Researcher: The target is a bacterial YCII-related domain-containing protein, or possibly one domain of it: MYVAVLYETVEDFLQRRAPLRAEHLALVEQWHQEGRLVWAGAFEPADGALLIFRVNAVSEVEDFIRNDPYVRHGLIPAYRVRKWNVVVGGAEAGP

The starting binder is an antibody Fv: VH: EVQLVESGGGLVQPDGSLRLSCAVSGYSIDEYGSWNWIRQTPGKGLEWVASVNYEDKTNYNPSVKGRITISRDGSKNTFYLQMNSLRAEDTAVYYCAKPLDGGFNIAFAVWGQGTLVTVSS VL: DIQLTQSPSSLSASVGDRVTITCRASKSVKEYENKFLNWYQQKPGRAPKLLIYAASHLKSGVPSRFSGSGSGTHFTLTISSLQPEDFATYYCQQGLSSPLTFGQGTKVEIK

Folding the sequences together gives this model.
């Protein structure tokens, strides 16, 4: 199933994430290589981020979120999690 | 937008039973998150009562243990508070509420209007 | 259980005043650098309204005269210049652990 996660980011996110970015991208790359994270990126402007997961249960994204250094260090004060019904694209169009 | 509407409040005798309903619109109760009941005694503060999440995991305030059951019905997009063996201390305005998220910081972003439950002899 | 104690229980103030309300937790409401303390405003006959989450983050649509600060066990809500619509009761709430708990409230009244 596809799951969308919307992060709310703090006002000074780009500055505060800098020392955490390597650890965050390592987590992102790990989940991507495992086939569980499809796309991840900040919006423009960076007042939020979107992560698209491909998982077997919604609870799997909680494991990502709990281990995300951006979340642990208070850069993500809130987030939303939505099941996402893909009509166009998906596995054939994805990475 | 997410909206919550309580119903089922009213006057009930001690040791009676009452079921409150919270109708949800603008969001599926089968989606990620939790669904909460919070009560407020007239002239007193707020007390969290119970929650049920999208996987039917329930949590209860110890103060209501054994007398109150929270449940949900995805087909009606509605969740419930079943109250049994009602006592005078259960007299309160009951709110349903939804947090910003269901995982970490539980901050109640959306509230219903409240429904009054009065337990009197 | 994490108990929250607000101070003062009530206060009288004039429009334009700076108001500070404190919330003390019996145990830390911090996990890593996340602060699990939220603030609500409630007017008579109305549901509570979320003002601030995670100690210092304003909910969308909340005026910038509201601010929050603190960490661990000590938190404050500040209204920098009180407006007529700000006369209400304010509650803190911890969102870290079950049972979720609220402070007893602080009533802000017209002087």
């Amino acid at each position: 199933m596809y799951v969308a996660v919307l992060y709310e980011t703090v006002e000074d996110f780009l500055q505060r994430r800098a020392p955490l970015r390597a650890e965050h991208l390592a987590l992102v790359e790990q989940w991507h290589q495992e086939g569980r994270l499809v796309w991840a990126g900040a919006f423009e402007p960076a007042d939020g981020a979107l992560l698209i997961f491909r998982v077997n249960a919604v609870s799997e994204v909680e494991d990502f979120i709990r281990n995300d250094p951006y979340v642990r260090h208070g850069l993500i004060p809130a987030y939303r999690v939505r099941k996402w019904n893909v009509v166009v694209g998906g596995a054939e169009a994805g990475p | 937008e997410v909206q919550l509407v309580e119903s089922g409040g009213g006057l009930v005798q001690p040791d009676g039973s009452l079921r409150l309903s919270c109708a949800v619109s603008g969001y599926s109760i089968d989606e990620y998150g939790s669904w909460n009941w919070i009560r407020q005694t007239p002239g007193k503060g707020l007390e969290w009562v119970a929650s049920v999440n999208y996987e039917d995991k329930t949590n209860y305030n110890p103060s209501v243990k054994g007398r109150i059951t929270i449940s949900r019905d995805g087909s009606k997009n509605t969740f419930y508070l079943q109250m049994n063996s009602l006592r005078a201390e259960d007299t309160a305005v009951y709110y349903c509420a939804k947090p910003l998220d269901g995982g970490f910081n539980i901050a109640f972003a959306v509230w219903g209007q409240g429904t009054l439950v009065t337990v009197s002899s | 259980d994490i108990q929250l104690t607000q101070s003062p229980s009530s206060l009288s103030a004039s429009v334009g005043d700076r108001v500070t309300i404190t919330c003390r937790a019996s145990k830390s409401v911090k996990e890593y650098e996340n602060k699990f303390l939220n603030w609500y405003q409630q007017k008579p006959g109305r549901a509570p309204k979320l003002l601030i989450y995670a100690a210092s983050h304003l909910k969308s649509g909340v005026p910038s005269r509201f601010s929050g600060s603190g960490s661990g066990t000590h938190f404050t809500l500040t209204i920098s210049s009180l407006q007529p619509e700000d006369f209400a009761t304010y509650y803190c709430q911890q969102g870290l652990s079950s049972p979720l708990t609220f402070g007893q409230g602080t009533k802000v009244e017209i002087k």

How does it sit?

Modeller: The structures and binding effects are all computational predictions, with no experiments behind them. Numbering runs sequentially along each chain.

Heavy-chain E31 forms a salt bridge with target R82 and hydrogen-bonds to the target K83 backbone. Heavy-chain Y32 lies against target V58, E62, Y79 and V81, while heavy-chain F104 covers target I65, R66, V71 and Y79. Light-chain Y32, E33 and N34 meet the target's V71 to H73 stretch, and light-chain Y53 and H57 rest on target P77. This design is our initial reference.

Researcher: Does light-chain E33->D compromise recognition of the target?

Modeller: No, predicted recognition is about the same, so the reference stays. Like glutamate, aspartate makes a backbone-to-backbone hydrogen bond with target R72 and both touches and hydrogen-bonds to target H73. The shorter acid apparently still reaches.

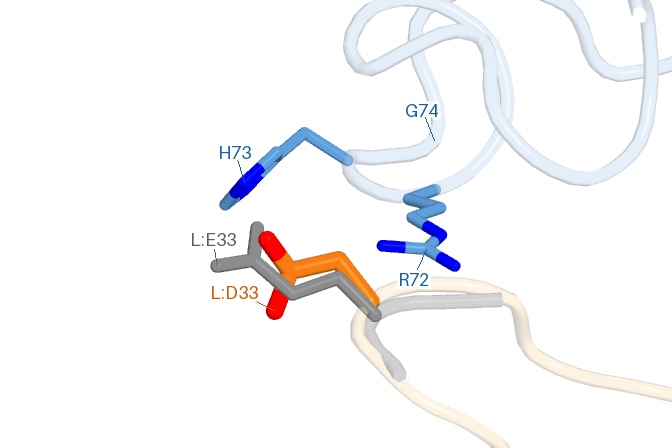
Light-chain E33->D beside target R72, H73 and G74, with the old side chain gray, the new one orange and target residues blue. Each close-up shows one of several predicted models, with close polar atoms joined by dashes; the description keeps to bonds found in a majority of the models.

Researcher: Is heavy-chain G103->K with light-chain N34->F harmful or helpful?

Modeller: Very harmful, apparently: predicted binding is far worse, with no reliable pose. Heavy-chain G103 in CDR-H3 only grazes target E62, R66 and Y79, and a long lysine may not fit there. Light-chain N34 hydrogen-bonds to the target V71 backbone, which a phenylalanine side chain cannot do. Either substitution could be responsible.

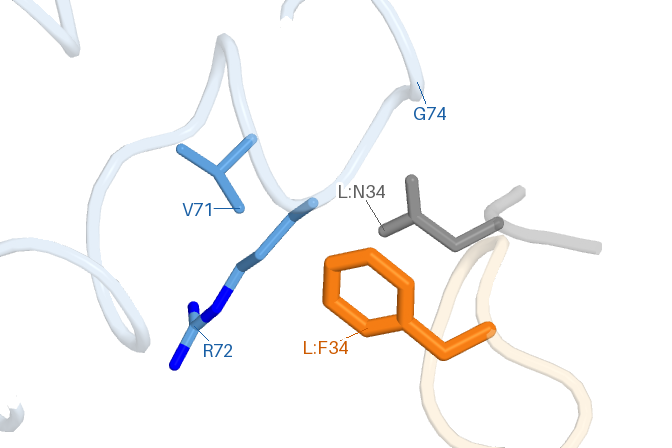
Light-chain N34->F beside target V71, R72 and G74.

Researcher: I'd welcome your opinion on whether heavy-chain L100->I pushes affinity up or down.

Modeller: Neither direction, the prediction suggests, and the reference stands. Both side chains just brush target A78 and Y79. So light a contact probably cannot distinguish two hydrophobic residues of equal size.

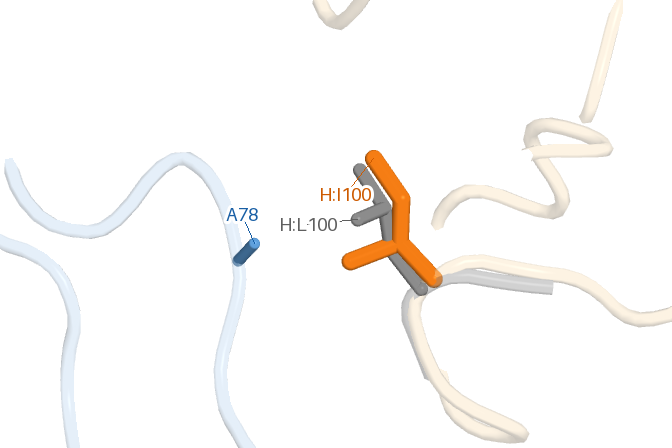
Heavy-chain L100->I beside target A78.

Researcher: How would you describe the impact of light-chain E31->K with K35->Q on binding?

Modeller: Positive, most likely. Predicted binding improves, and this candidate becomes the reference. Neither CDR-L1 position holds a steady target contact before or after, so contacts don't explain the gain. The redistributed charge might affect the loop's shape or electrostatics, but neither substitution can be credited alone.

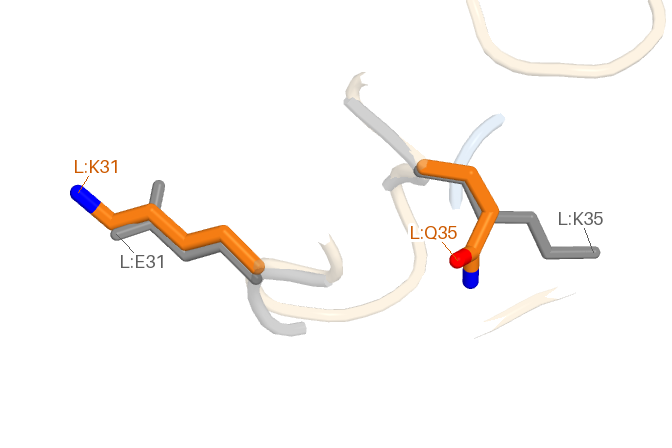
Light-chain E31->K and K35->Q, with no target residue near enough to draw.

Researcher: Does heavy-chain Y32->K with light-chain E33->Y undermine what the reference already does well?

Modeller: Yes, it severely undermines predicted binding, and the pose becomes uncertain. In the reference, heavy-chain Y32 offers a flat ring to target V58 and V81 and hydrogen-bonds to target E62 and Y79. Lysine could pair with that glutamate but is a poor replacement for the ring. Meanwhile, a bulky tyrosine displaces the light-chain acid that bonds to target H73. Both sites change together, so I can't divide the blame.

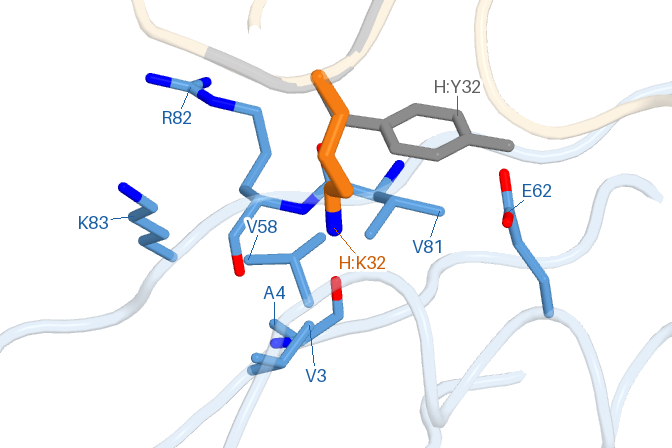
Heavy-chain Y32->K laid onto the reference pose, near target V58, E62, V81 and R82.

Researcher: Does light-chain K30->R compromise recognition?

Modeller: No, it is essentially unaffected in the prediction. The positive charge is preserved, and neither residue steadily touches the target. Nearby light-chain N34 picks up a hydrogen bond to the target R72 backbone, without any clear benefit. The reference keeps its lysine.

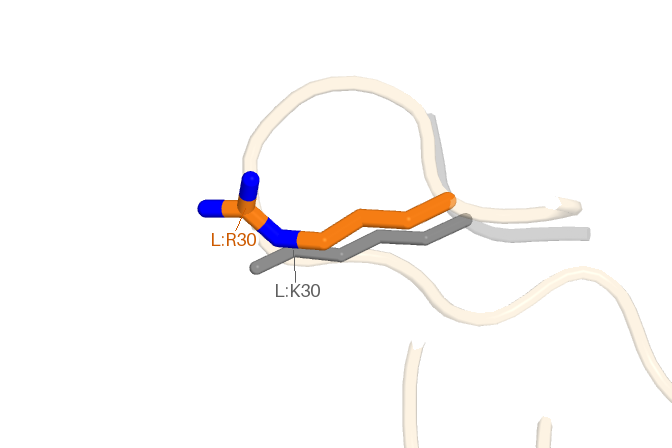
Light-chain K30->R, with no target residue in drawing range.

Researcher: Is heavy-chain E31->R with G103->S harmful or helpful?

Modeller: Harmful, apparently, with a large predicted loss. Heavy-chain E31 pairs with target R82 and bonds to the target K83 backbone. Arginine gives up both interactions and puts positive charge against R82. Serine, like glycine, hardly meets target Y79.

The pose also shifts: heavy-chain Y32 loses its hydrogen bond to target Y79, heavy-chain D101 leaves that residue, and heavy-chain F104 moves from target V71 onto I65 and R66. Charge repulsion is the likeliest explanation, though the serine may contribute.

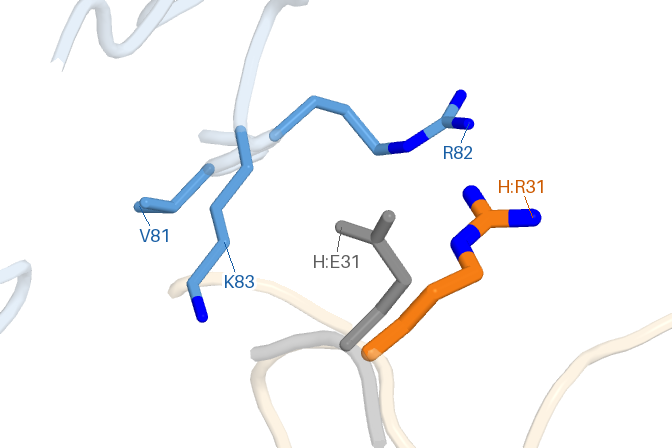
Heavy-chain E31->R beside target V81, R82 and K83.

Researcher: Does heavy-chain L100->I with light-chain Y32->R push affinity up or down?

Modeller: Far down, by the prediction. Leucine rests against target A78 in the current reference, whereas isoleucine only skims A78 and R80. Light-chain Y53 also stops packing against target E8. The new light-chain arginine still lies on target R72, but it replaces an aromatic ring, a good partner for arginine, with a like charge. Since L100->I alone is neutral in the starting design, I suspect Y32->R, although it isn't isolated.

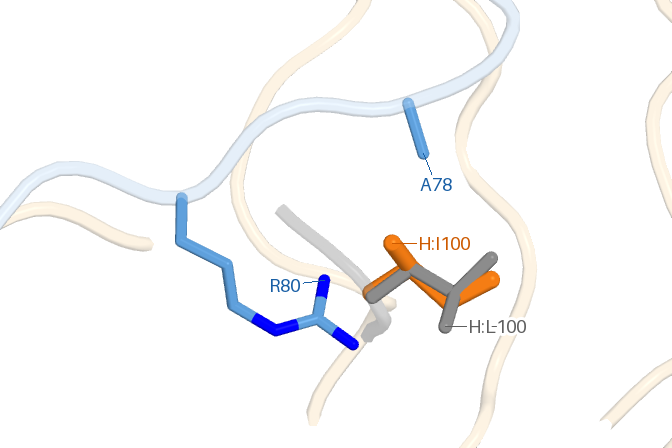
Heavy-chain L100->I beside target A78 and R80.

Researcher: How would you describe the impact of heavy-chain Y27->Q with Y54->F?

Modeller: Negligible, most likely, for predicted binding, so the reference is unchanged. Glutamine gives up the tyrosine's contact with target R82, while phenylalanine keeps a ring on target V58. Light-chain Y53 again loses its packing on target E8. I infer that this packing, the heavy-chain Y27 contact and the heavy-chain Y54 hydroxyl are all dispensable here.

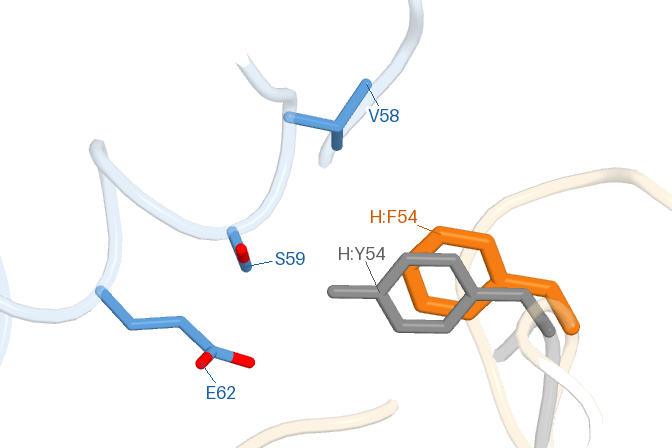
Heavy-chain Y54->F beside target V58, S59 and E62.

Researcher: Does heavy-chain E55->W undermine the reference?

Modeller: Yes, predicted binding falls sharply, and no dependable pose emerges. This CDR-H2 glutamate has no steady target contact, so no lost bond accounts for it. It does sit near target S59 and E62, and tryptophan may crowd that helix or distort its own loop.

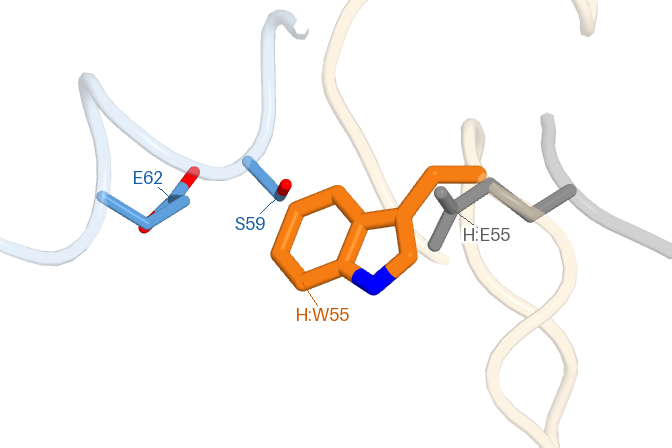
Heavy-chain E55->W beside target S59 and E62.

Researcher: Does heavy-chain F104->G compromise recognition?

Modeller: Yes, predicted recognition is weaker. In the reference, the phenylalanine packs against target V71 and Y79, and its backbone hydrogen-bonds to Y79. Glycine keeps only a faint touch on Y79. Heavy-chain Y32 also loses its hold on that residue, and light-chain Y53 its packing on target E8. The ring probably both covers hydrophobic surface and steadies neighbouring contacts.

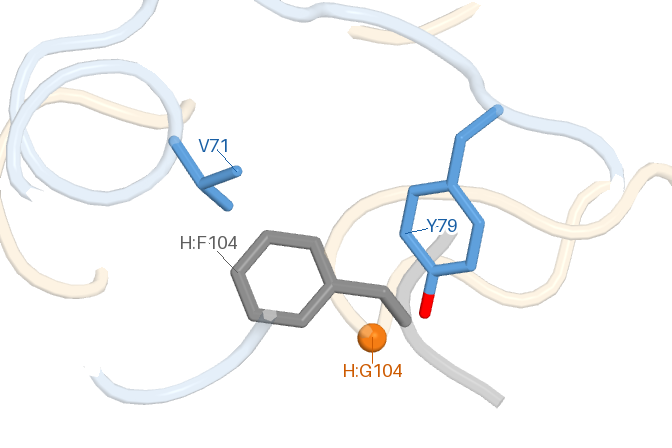
Heavy-chain F104->G beside target V71 and Y79.

Researcher: Is heavy-chain Y32->S with Y54->L harmful or helpful?

Modeller: Harmful, apparently: the prediction is far worse and gives no trustworthy placement. Both rings normally touch target V58. Serine keeps a hydroxyl but is too short to span target V58, E62, Y79 and V81, while leucine is hydrophobic but not flat. Both candidates lacking heavy-chain Y32 fare badly, which suggests it is an anchor, though each carries a second substitution.

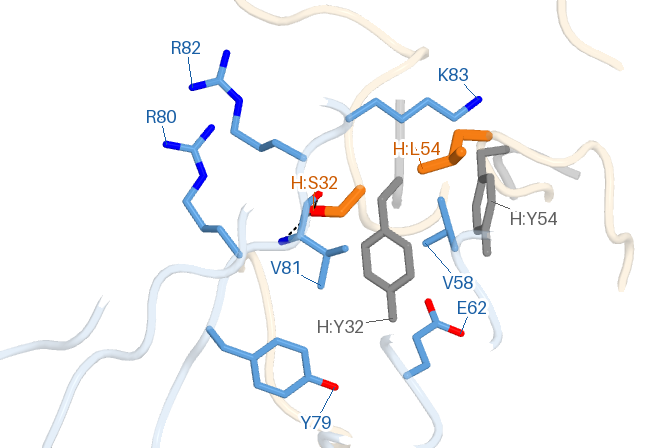
Heavy-chain Y32->S and Y54->L near target V58, E62, Y79 and V81.

Researcher: I'd welcome your opinion on whether light-chain F36->A pushes affinity up or down.

Modeller: Up, by a large predicted margin. This candidate becomes the reference, with light-chain E31->K and K35->Q carried along. Neither phenylalanine nor alanine steadily contacts the target, and the differences appear in CDR-H3.

Heavy-chain D101 gains a backbone-to-backbone hydrogen bond with target Y79, and the heavy-chain G103 backbone bonds to target R66. Heavy-chain F104 trades packing on target Y79 for R66, while light-chain Y53 gives up its packing on target E8. My inference is that removing the bulky ring lets CDR-H3 settle more closely against the target.

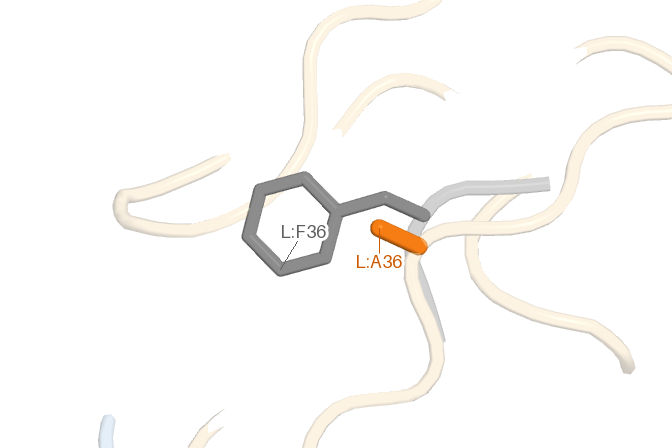
Light-chain F36->A, with no target residue close enough to show.

Researcher: How would you describe the impact of heavy-chain F104->H on binding?

Modeller: Negative, most likely, as predicted binding drops. Phenylalanine now nestles against target R66, V71 and R72, whereas histidine only grazes R66. The hydrogen bonds from heavy-chain G103 to target R66 and from light-chain Y32 to target R72 disappear, and heavy-chain E55 comes near the like-charged target E62. Together with the glycine result, this suggests the site needs hydrophobic bulk that a smaller, polar ring cannot supply.

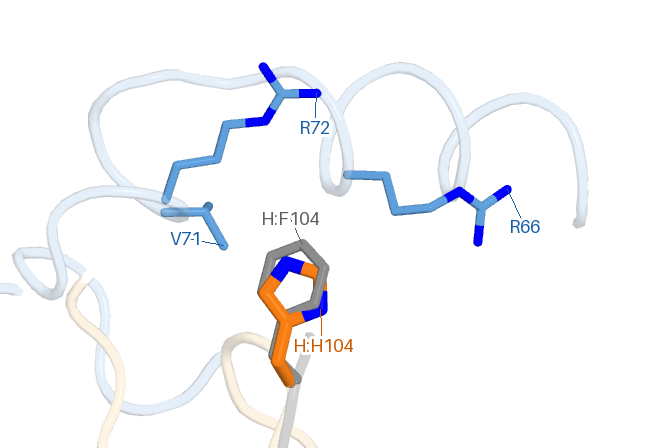
Heavy-chain F104->H beside target R66, V71 and R72.

Researcher: Does heavy-chain E31->R with light-chain N34->G undermine the reference?

Modeller: Yes, badly in the prediction, which settles on no clear pose. Arginine again replaces the acid paired with target R82, and glycine removes the side chain that bonds to the backbones of target V71 and R72. This echoes the earlier losses involving these positions, although neither is changed alone.

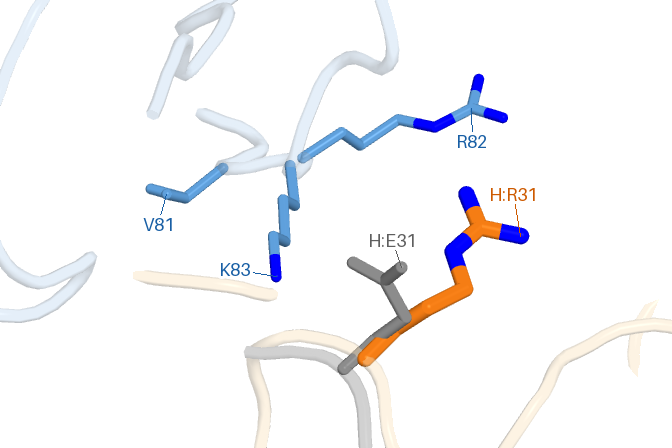
Heavy-chain E31->R beside target V81, R82 and K83.

Researcher: Which design comes out best overall?

Modeller: The one carrying light-chain E31->K, K35->Q and F36->A. It has a confidently modelled interface and far better predicted binding than the start: VH: EVQLVESGGGLVQPDGSLRLSCAVSGYSIDEYGSWNWIRQTPGKGLEWVASVNYEDKTNYNPSVKGRITISRDGSKNTFYLQMNSLRAEDTAVYYCAKPLDGGFNIAFAVWGQGTLVTVSS VL: DIQLTQSPSSLSASVGDRVTITCRASKSVKKYENQALNWYQQKPGRAPKLLIYAASHLKSGVPSRFSGSGSGTHFTLTISSLQPEDFATYYCQQGLSSPLTFGQGTKVEIK

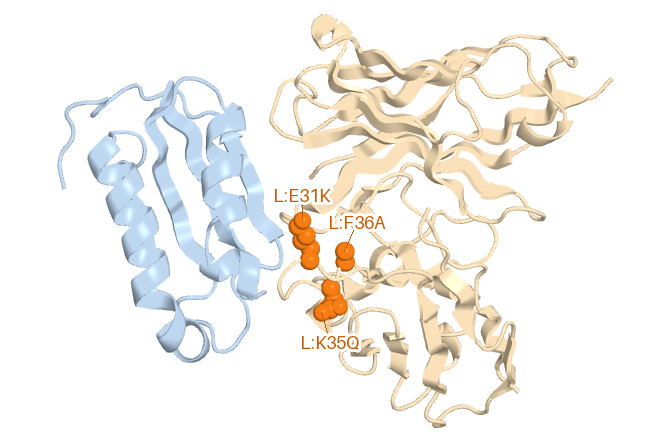
The final complex, with the target pale blue, the binder pale orange and side chains that differ from the start as orange spheres.

Researcher: So what does this target want from a binder?

Modeller: On the heavy chain, the predictions favor an acid at 31 facing target R82, tyrosine at 32 across target V58, E62, Y79 and V81, and phenylalanine at 104 against target R66, V71 and R72. Tyrosine or phenylalanine serves at 54, and the backbones of D101 and G103 bond to target Y79 and R66.

On the light chain, they favor tyrosine at 32 against target R72, either acid at 33 by target H73, and asparagine at 34 for the target backbone. The gains come from light-chain positions without steady target contact, notably a small residue at 36.

They disfavor positive charge facing target R82 or R72, tryptophan at heavy-chain 55, and small or polar replacements for heavy-chain Y32 and F104. Of these, only the preferences at heavy-chain 55 and 104 rest on single substitutions, so the others are less certain.